The target is a putative bacterial nucleoid DNA-binding protein from Enterobacterales.

Target sequence: MTSNPTLALNGEAILLKNMRVTVSQQFQDKDQSGQTSATTKSEQGIKGKELRVSGEIPYKNPEILRRIFELASATDTSGQRQKYRVAHEAARAVNFREAIFTGTLDAPPQDGRMSWLVTFTLTEHIST

Starting antibody Fv, numbered sequentially along each chain: VH: QVQLVESGGGVVQPGGSLRLSCAASGFTFSSSAIHWVRQVPGKGLEWVAIIDFDASDAYYADSVQGRFTISRDNSKKTLFLRMNSLRAEDTAVYYCAKGARRALTFAYWGQGTLVTVSS VL: DIQMTQSPSTLSASVGDRVTITCRASQGIYQFLAWYQQKPGKAPKLLIYKASSLQSGVPSRFSGSGSGTEFTLTITSLQPEDFATYYCQQQFSPFTFGQGTKVEIK

Co-folded model of the target and the binder:
Amino acid sequence: MTSNPTLALNGEAILLKNMRVTVSQQFQDKDQSGQTSATTKSEQGIKGKELRVSGEIPYKNPEILRRIFELASATDTSGQRQKYRVAHEAARAVNFREAIFTGTLDAPPQDGRMSWLVTFTLTEHIST
Amino acid sequence: QVQLVESGGGVVQPGGSLRLSCAASGFTFSSSAIHWVRQVPGKGLEWVAIIDFDASDAYYADSVQGRFTISRDNSKKTLFLRMNSLRAEDTAVYYCAKGARRALTFAYWGQGTLVTVSS
Amino acid sequence: DIQMTQSPSTLSASVGDRVTITCRASQGIYQFLAWYQQKPGKAPKLLIYKASSLQSGVPSRFSGSGSGTEFTLTITSLQPEDFATYYCQQQFSPFTFGQGTKVEIK
Repeated sequence: MTSNPTLALNGEAILLKNMRVTVSQQFQDKDQSGQTSATTKSEQGIKGKELRVSGEIPYKNPEILRRIFELASATDTSGQRQKYRVAHEAARAVNFREAIFTGTLDAPPQDGRMSWLVTFTLTEHIST
Repeated sequence: QVQLVESGGGVVQPGGSLRLSCAASGFTFSSSAIHWVRQVPGKGLEWVAIIDFDASDAYYADSVQGRFTISRDNSKKTLFLRMNSLRAEDTAVYYCAKGARRALTFAYWGQGTLVTVSS
Repeated sequence: DIQMTQSPSTLSASVGDRVTITCRASQGIYQFLAWYQQKPGKAPKLLIYKASSLQSGVPSRFSGSGSGTEFTLTITSLQPEDFATYYCQQQFSPFTFGQGTKVEIK
């Protein structure tokens, strides 16, 4: 463990200053989503877990920002979103192993600082 | 409203020094990062430098690195640019500029101050 | 450094014309691009941020498009007050500007 990076994707360290990683899980109520006259009983499903990552990238290190956008935009040979093996203490704690980037990758300037505040979401990929 | 007023421009010889000031009002200066941007006559705009809100760090364009120093006095709501080892290519109108909140775009500009470096 | 190249350098147009200005980046910059308008003797005015988002108070005849390396500013019905020089700016560090496009009345 280095003094800085705590997140890696396919073995590549993601170097964010003041990184924060939050684990979450959503639940889906199938009875509500399929409630027509045909559905008689609610089912509770479990969606894949999410890691929400935020951190700071100094303007002096624009290569870090570029690399995150490259990783988030990548597709595999079949044209699907690139899957990443995730290494992080929070991911290990909940058996979160493989993910794709989902939602919005955002990197607005941080008020008052010479840095971007990067935020992104990794959603657990559950292979079939 | 947001107001930025530059001063301190003038004529100086090559190798000389000059200090520009930018007086700020209409926003919380002590929580804002501020830039210097210049416009060379007959050419376009060039970003020069940024300083963070508490002056703990600064970043410079390669063209001025090692010659220019950006600084601030939050109690006086004033941004500074000390320019040393001036060259003819530093001749420009110098603006201080501020982004809109959460955007790295220069939504607010001063009127500019002219620096002429000539023998 | 990421270089920004605008075309054309000068554009002659009449009131009411549709005007298109192109900006090309030497490397991909995703949506990290802004457009500015500058009139003689005045500071630049922000028009567009994040490639396509209209700044508050800017007329809707202005629009921006593009991502990656190629970006376009469009004025859909040129007005007399639109004669100015237009600059693009990439927002990776360092923050570089295009050389400008002067829009003149025909």

All structures and binding outcomes here are computer predictions rather than measurements, with designs judged by a model's score for the interface.

The first variant combined L:Y30K and L:F32L in CDR-L1 (H: and L: mark the antibody's heavy and light chains, and target residues have no prefix). It was far inferior by the score, so the starting design remained the baseline. Both original rings had rested against Phe69 on a target helix, and L:Tyr30 had also hydrogen-bonded to the Glu70 backbone. Lysine kept only the Phe69 contact, while leucine found no lasting partner. Removing two aromatic rings together probably left this hydrophobic patch poorly covered.

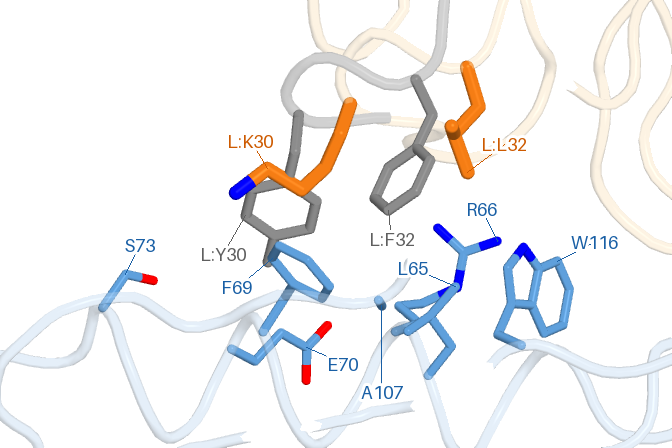
L:Y30K and L:F32L near target Leu65, Arg66, Phe69 and Glu70, with old side chains in gray, new ones in orange and target residues in blue. The close-ups each come from a single predicted structure, whose polar contacts are dashed; the discussion ignores those that don't recur across predictions.

Pairing H:Y59S in CDR-H2 with L:Y30D was predicted to destabilize the complex severely, and the pair was dropped. H:Tyr59 had lain against the target's own Tyr59, as well as Lys60 and Met114. The model could not place this variant reliably, so its new contacts were unknown. Exchanging large rings for small polar groups at two separate patches plausibly removed too much packing.

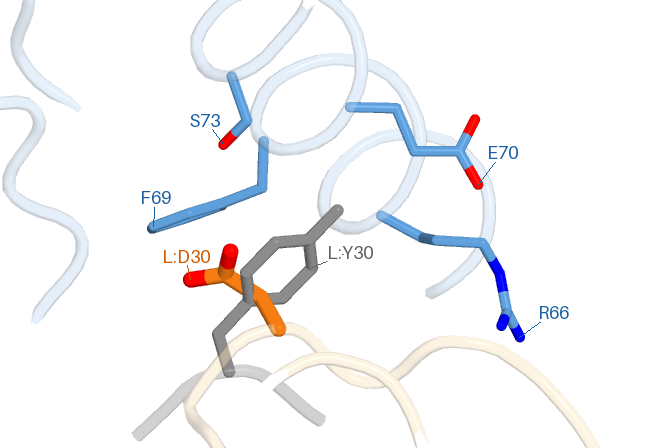
L:Y30D beside target Arg66, Phe69, Glu70 and Ser73.

With H:A33L in CDR-H1 and L:Y30L, the antibody was expected to be a weaker binder, and the baseline stood. H:Ala33 had touched only Gly112, whereas leucine also reached Arg113 and Met114. L:Leu30 met Leu65 and Phe69 but had no hydroxyl to offer Glu70. Hydrogen bonds from H:Ala58 to Lys60 and from L:Gln27 to Arg66 disappeared too. The added hydrophobic contact apparently did not repay these losses.

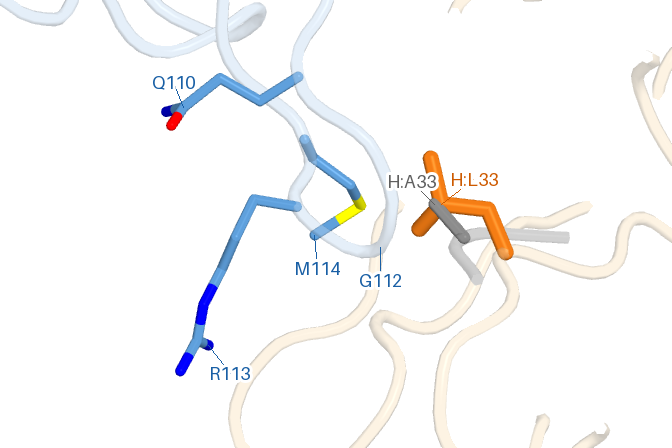
H:A33L beside target Gly112, Arg113 and Met114.

A variant carrying H:A58T in CDR-H2 and H:A103H in CDR-H3 was superior by the score and became the baseline. Threonine preserved alanine's hydrogen bond to Lys60, which used the antibody's backbone and so needed no particular side chain. Histidine, like the alanine before it, only grazed Pro109. H:Asp54 and H:Ser56 actually lost their bonds to Arg113. The contacts therefore did not explain the gain, and neither mutation could be credited alone.

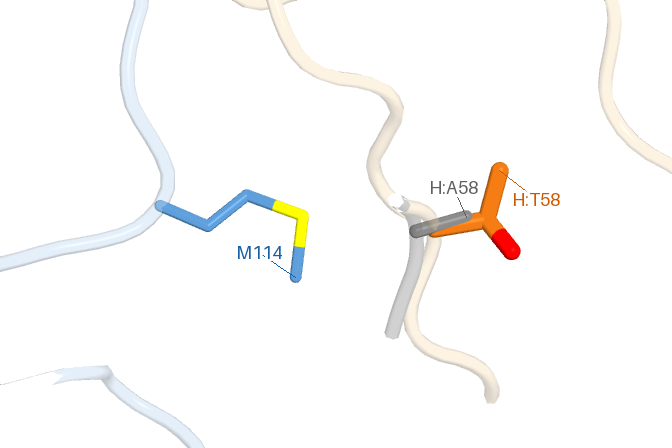
H:A58T near target Met114.

Next came H:S32L in CDR-H1 with H:Y59S, which was predicted to destabilize the complex and was not kept. Leucine packed against Asp111, where H:Ser32 had merely brushed Gly112, and new hydrogen bonds formed to the backbone of that target loop. However, H:Ser59 retained only Met114 of the tyrosine's three partners, and H:Ile50 lost touch with target Tyr59. The losses around Tyr59 and Lys60 may have outweighed the gains.

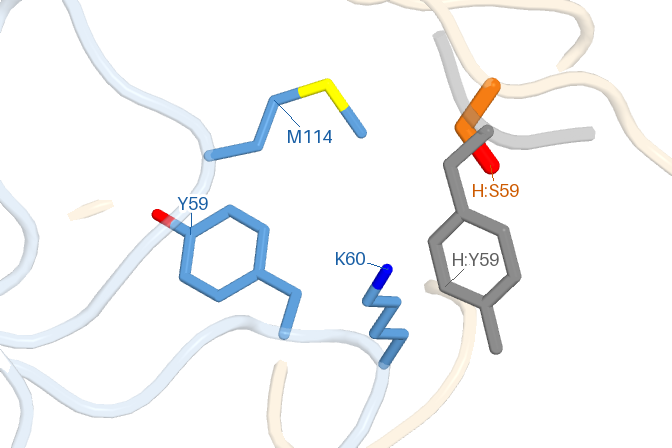
H:Y59S beside target Tyr59, Lys60 and Met114.

When H:Y59S was combined with L:P94A in CDR-L3, the result was far inferior by the score and was discarded. Neither proline nor alanine at L:94 held a steady contact, and H:Ser59 hardly reached Met114. The H:Thr58 bond to Lys60 and the packing of H:Ile50 on target Tyr59 were lost, while L:Phe32 traded Phe69 for Trp116. Such scattered changes suggested a shifted interface, perhaps because removing proline loosened a loop just as serine removed a packing surface.

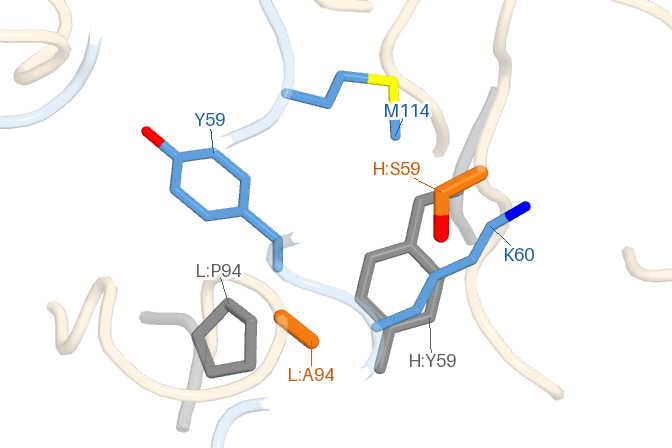
H:Y59S and L:P94A with target Tyr59, Lys60 and Met114.

H:Y59D together with L:G28Q in CDR-L1 was about level with the baseline by the score, and neither was adopted. Aspartate gave up target Tyr59 and Met114 but stayed against Lys60. L:Gln28 made the same backbone hydrogen bond to Arg66 as glycine had. A ring at H:59 was thus dispensable in this pairing. A negative charge near the lysine might have compensated in a way serine could not, although no salt bridge was seen.

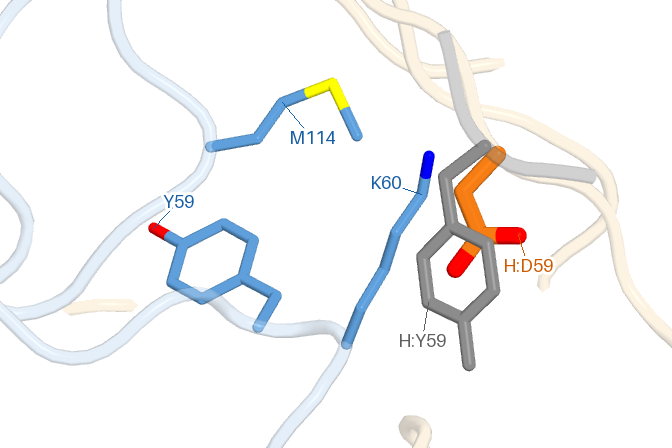
H:Y59D beside target Tyr59, Lys60 and Met114.

The combination of H:F53M in CDR-H2 and H:T105G in CDR-H3 was expected to be a stronger binder, and it replaced the baseline. Methionine kept phenylalanine's packing on Gly112 and Arg113, along with the backbone-to-backbone hydrogen bond to Gly112. H:105 had no steady contact before or after. Nearby, H:Asp54 regained its salt bridge to Arg113 and H:Ser56 its hydrogen bond. L:Tyr30 also picked up Arg66, though H:Tyr59 left target Tyr59. A flexible methionine may have let CDR-H2 settle around the arginine, but an indirect effect of the glycine was also possible.

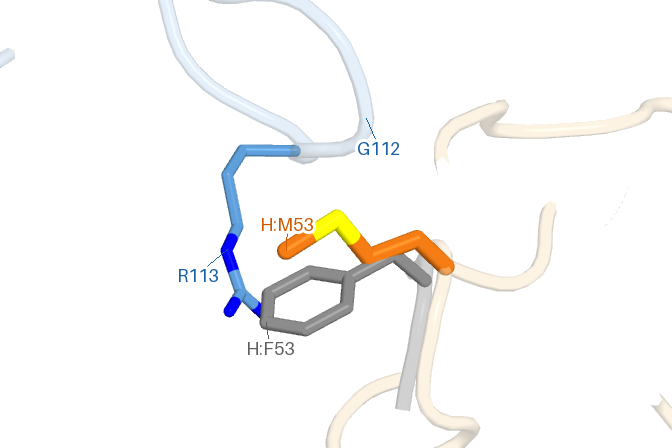
H:F53M beside target Gly112 and Arg113.

Introducing H:D52W in CDR-H2 with H:H103Y was predicted to destabilize the complex greatly, so the baseline was retained. H:Asp52 had formed a salt bridge with Arg113 and packed against both it and Met114, while H:His103 had only skimmed Pro109. No trustworthy pose emerged for the variant. Tryptophan was the likelier culprit, since it removed a complementary charge and put a bulky ring in a closely fitted site.

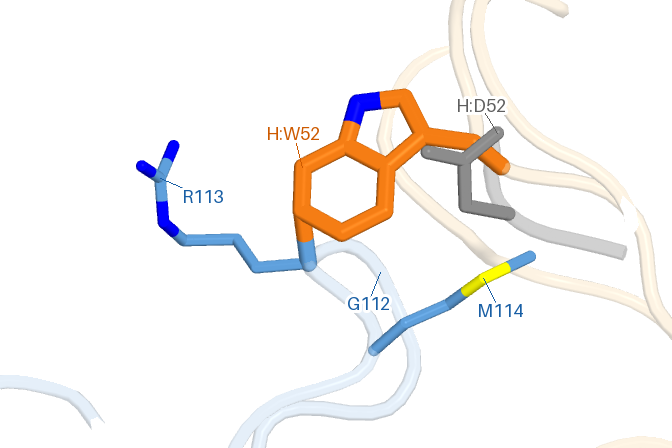
H:D52W near target Gly112, Arg113 and Met114.

Two CDR-H3 mutations, H:G99T and H:R102G, were predicted to leave stability essentially unchanged and were not carried forward. H:99 made no lasting contact as either residue. H:Arg102 had lightly touched Asp106, Pro108, Pro109 and Asp111, and glycine still brushed the two prolines. The arginine seemed to contribute little despite its acidic neighbors, a reminder that nearby opposite charges need not form a useful pair.

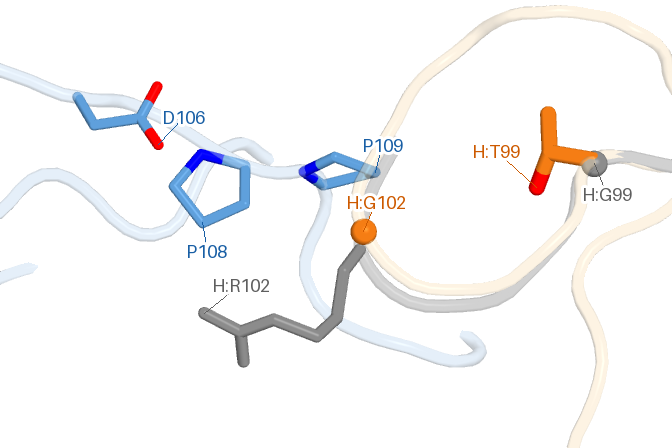
H:R102G and H:G99T near target Asp106, Pro108 and Pro109.

H:G99T was then paired with L:Q91N in CDR-L3. This variant was expected to bind about as well as the baseline, which stayed in place. H:Thr99 again had no steady partner, and asparagine made the same marginal contact with Trp116 as glutamine. Shortening an amide side chain that was scarcely engaged presumably cost little.

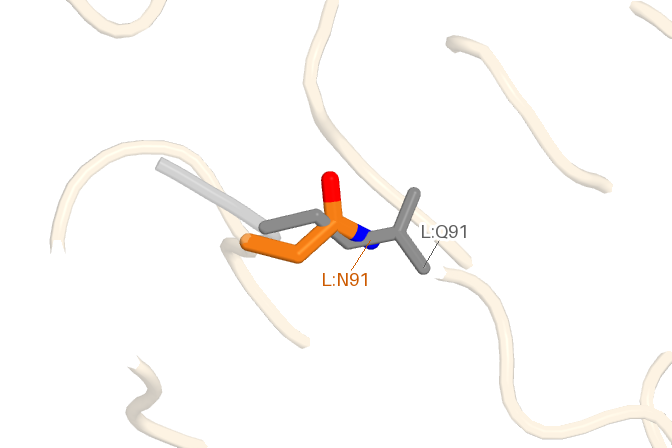
L:Q91N, with no target residue close enough to be drawn.

By the score, H:R102P with L:Y30Q was roughly equal to the baseline, and it was set aside. Proline, like glycine earlier, kept only faint contact with Pro108 and Pro109. L:Gln30 lost the tyrosine's packing on Arg66 but remained against Phe69. This suggested that L:30 did not strictly need a ring, at least in this baseline and with L:Phe32 still present.

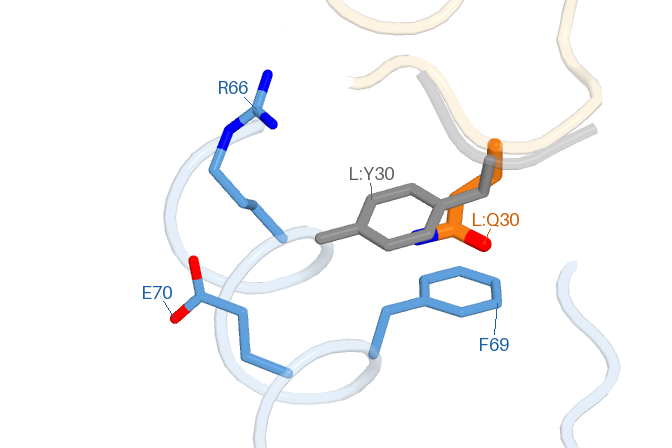
L:Y30Q beside target Arg66, Phe69 and Glu70.

Making H:D54A and H:Y59Q together gave what was expected to be a weaker binder, and the baseline held. Alanine could not replace the H:Asp54 salt bridge to Arg113, and glutamine only grazed Lys60 and Met114, where tyrosine had packed. The H:Asp52 salt bridge and H:Ser56 hydrogen bond to Arg113 vanished as well, as did a salt bridge between H:Arg101 and Asp111. An earlier variant had improved while losing the H:Asp54 bridge, so the wider unraveling and the thinner packing were the more plausible causes.

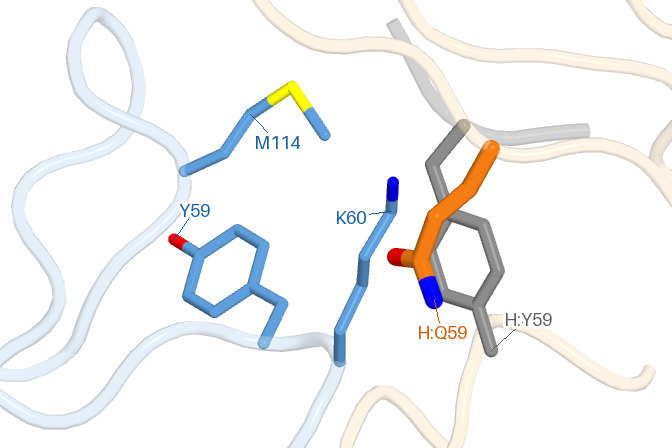
H:Y59Q beside target Tyr59, Lys60 and Met114.

A variant with H:I50H and H:D52W, both in CDR-H2, was far inferior by the score and was rejected. H:Ile50 had supplied a nonpolar surface for target Tyr59 and Met114, next to the H:Asp52 salt bridge with Arg113. The model found no dependable arrangement for the new complex. Both variants containing H:Trp52 had ended this way, which pointed toward the tryptophan and left the effect of the more polar histidine unresolved.

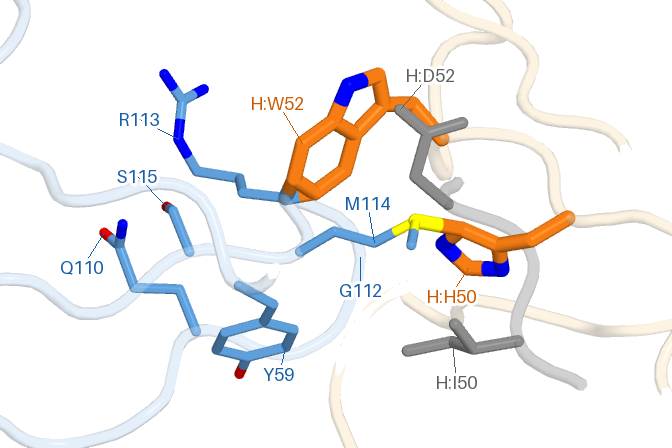
H:D52W and H:I50H near target Tyr59, Gly112, Arg113 and Met114.

H:S32E combined with L:F95Y in CDR-L3 was predicted to destabilize the complex and was not adopted. Glutamate, like serine, only brushed Gly112, although H:Arg102 gained a backbone hydrogen bond to Asp111. L:Phe95 had packed against target Tyr59, but its replacement hardly touched that ring. The added hydroxyl may have suited this nonpolar contact poorly, or the glutamate may have been unfavorable near Asp111.

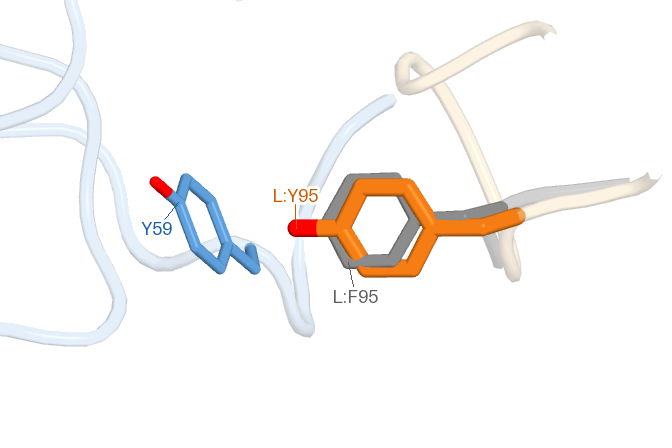
L:F95Y beside target Tyr59.

The best design overall was the baseline carrying H:F53M, H:A58T, H:A103H and H:T105G. It was superior to the starting design by the score, and its interface was modelled with confidence.

Final sequence: VH: QVQLVESGGGVVQPGGSLRLSCAASGFTFSSSAIHWVRQVPGKGLEWVAIIDMDASDTYYADSVQGRFTISRDNSKKTLFLRMNSLRAEDTAVYYCAKGARRHLGFAYWGQGTLVTVSS VL: DIQMTQSPSTLSASVGDRVTITCRASQGIYQFLAWYQQKPGKAPKLLIYKASSLQSGVPSRFSGSGSGTEFTLTITSLQPEDFATYYCQQQFSPFTFGQGTKVEIK

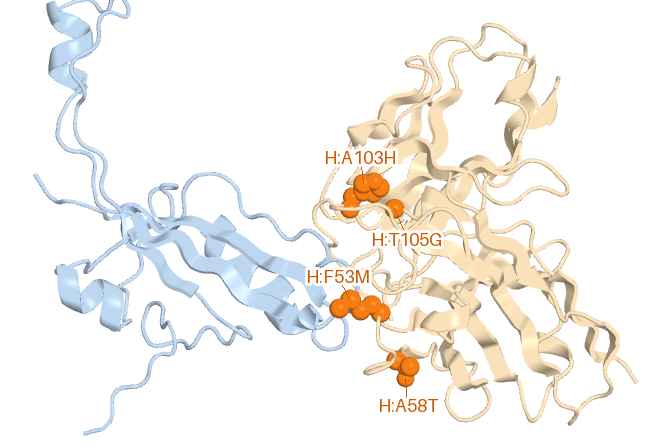
The final complex, with the target in pale blue, the antibody in pale orange and the side chains that differ from the start as orange spheres.

Taken together, the predictions favored a binder that held three patches of this target. At the loop from Asp111 to Met114, they favored acidic H:Asp52 and H:Asp54 with polar H:Ser56 around Arg113, and basic H:Arg101 opposite Asp111. Small H:Ala33 and flexible H:Met53 lay against Gly112. At target Tyr59 and Lys60, the preferred design offered nonpolar H:Ile50, H:Leu104 and L:Phe95 to the ring. The lysine met acidic H:Asp57, the H:Thr58 backbone and H:Tyr59, for which aspartate was tolerated in one pairing. On the helix, aromatic L:Tyr30, L:Phe32 and L:Phe92 covered Leu65, Arg66 and Phe69, with glutamine an acceptable alternative at L:30 in the one variant that had it.

The predictions were indifferent to the mutations tried at L:28, L:91, H:99 and H:102. They disfavored variants with tryptophan at H:52, serine at H:59, leucine at H:33 or tyrosine at L:95, and those that removed both CDR-L1 rings or broke up the network around Arg113. Because every mutation was tested with a partner, these preferences were inferences from pairs, and were best supported at H:52 and H:59, where the same substitution fared poorly with different partners.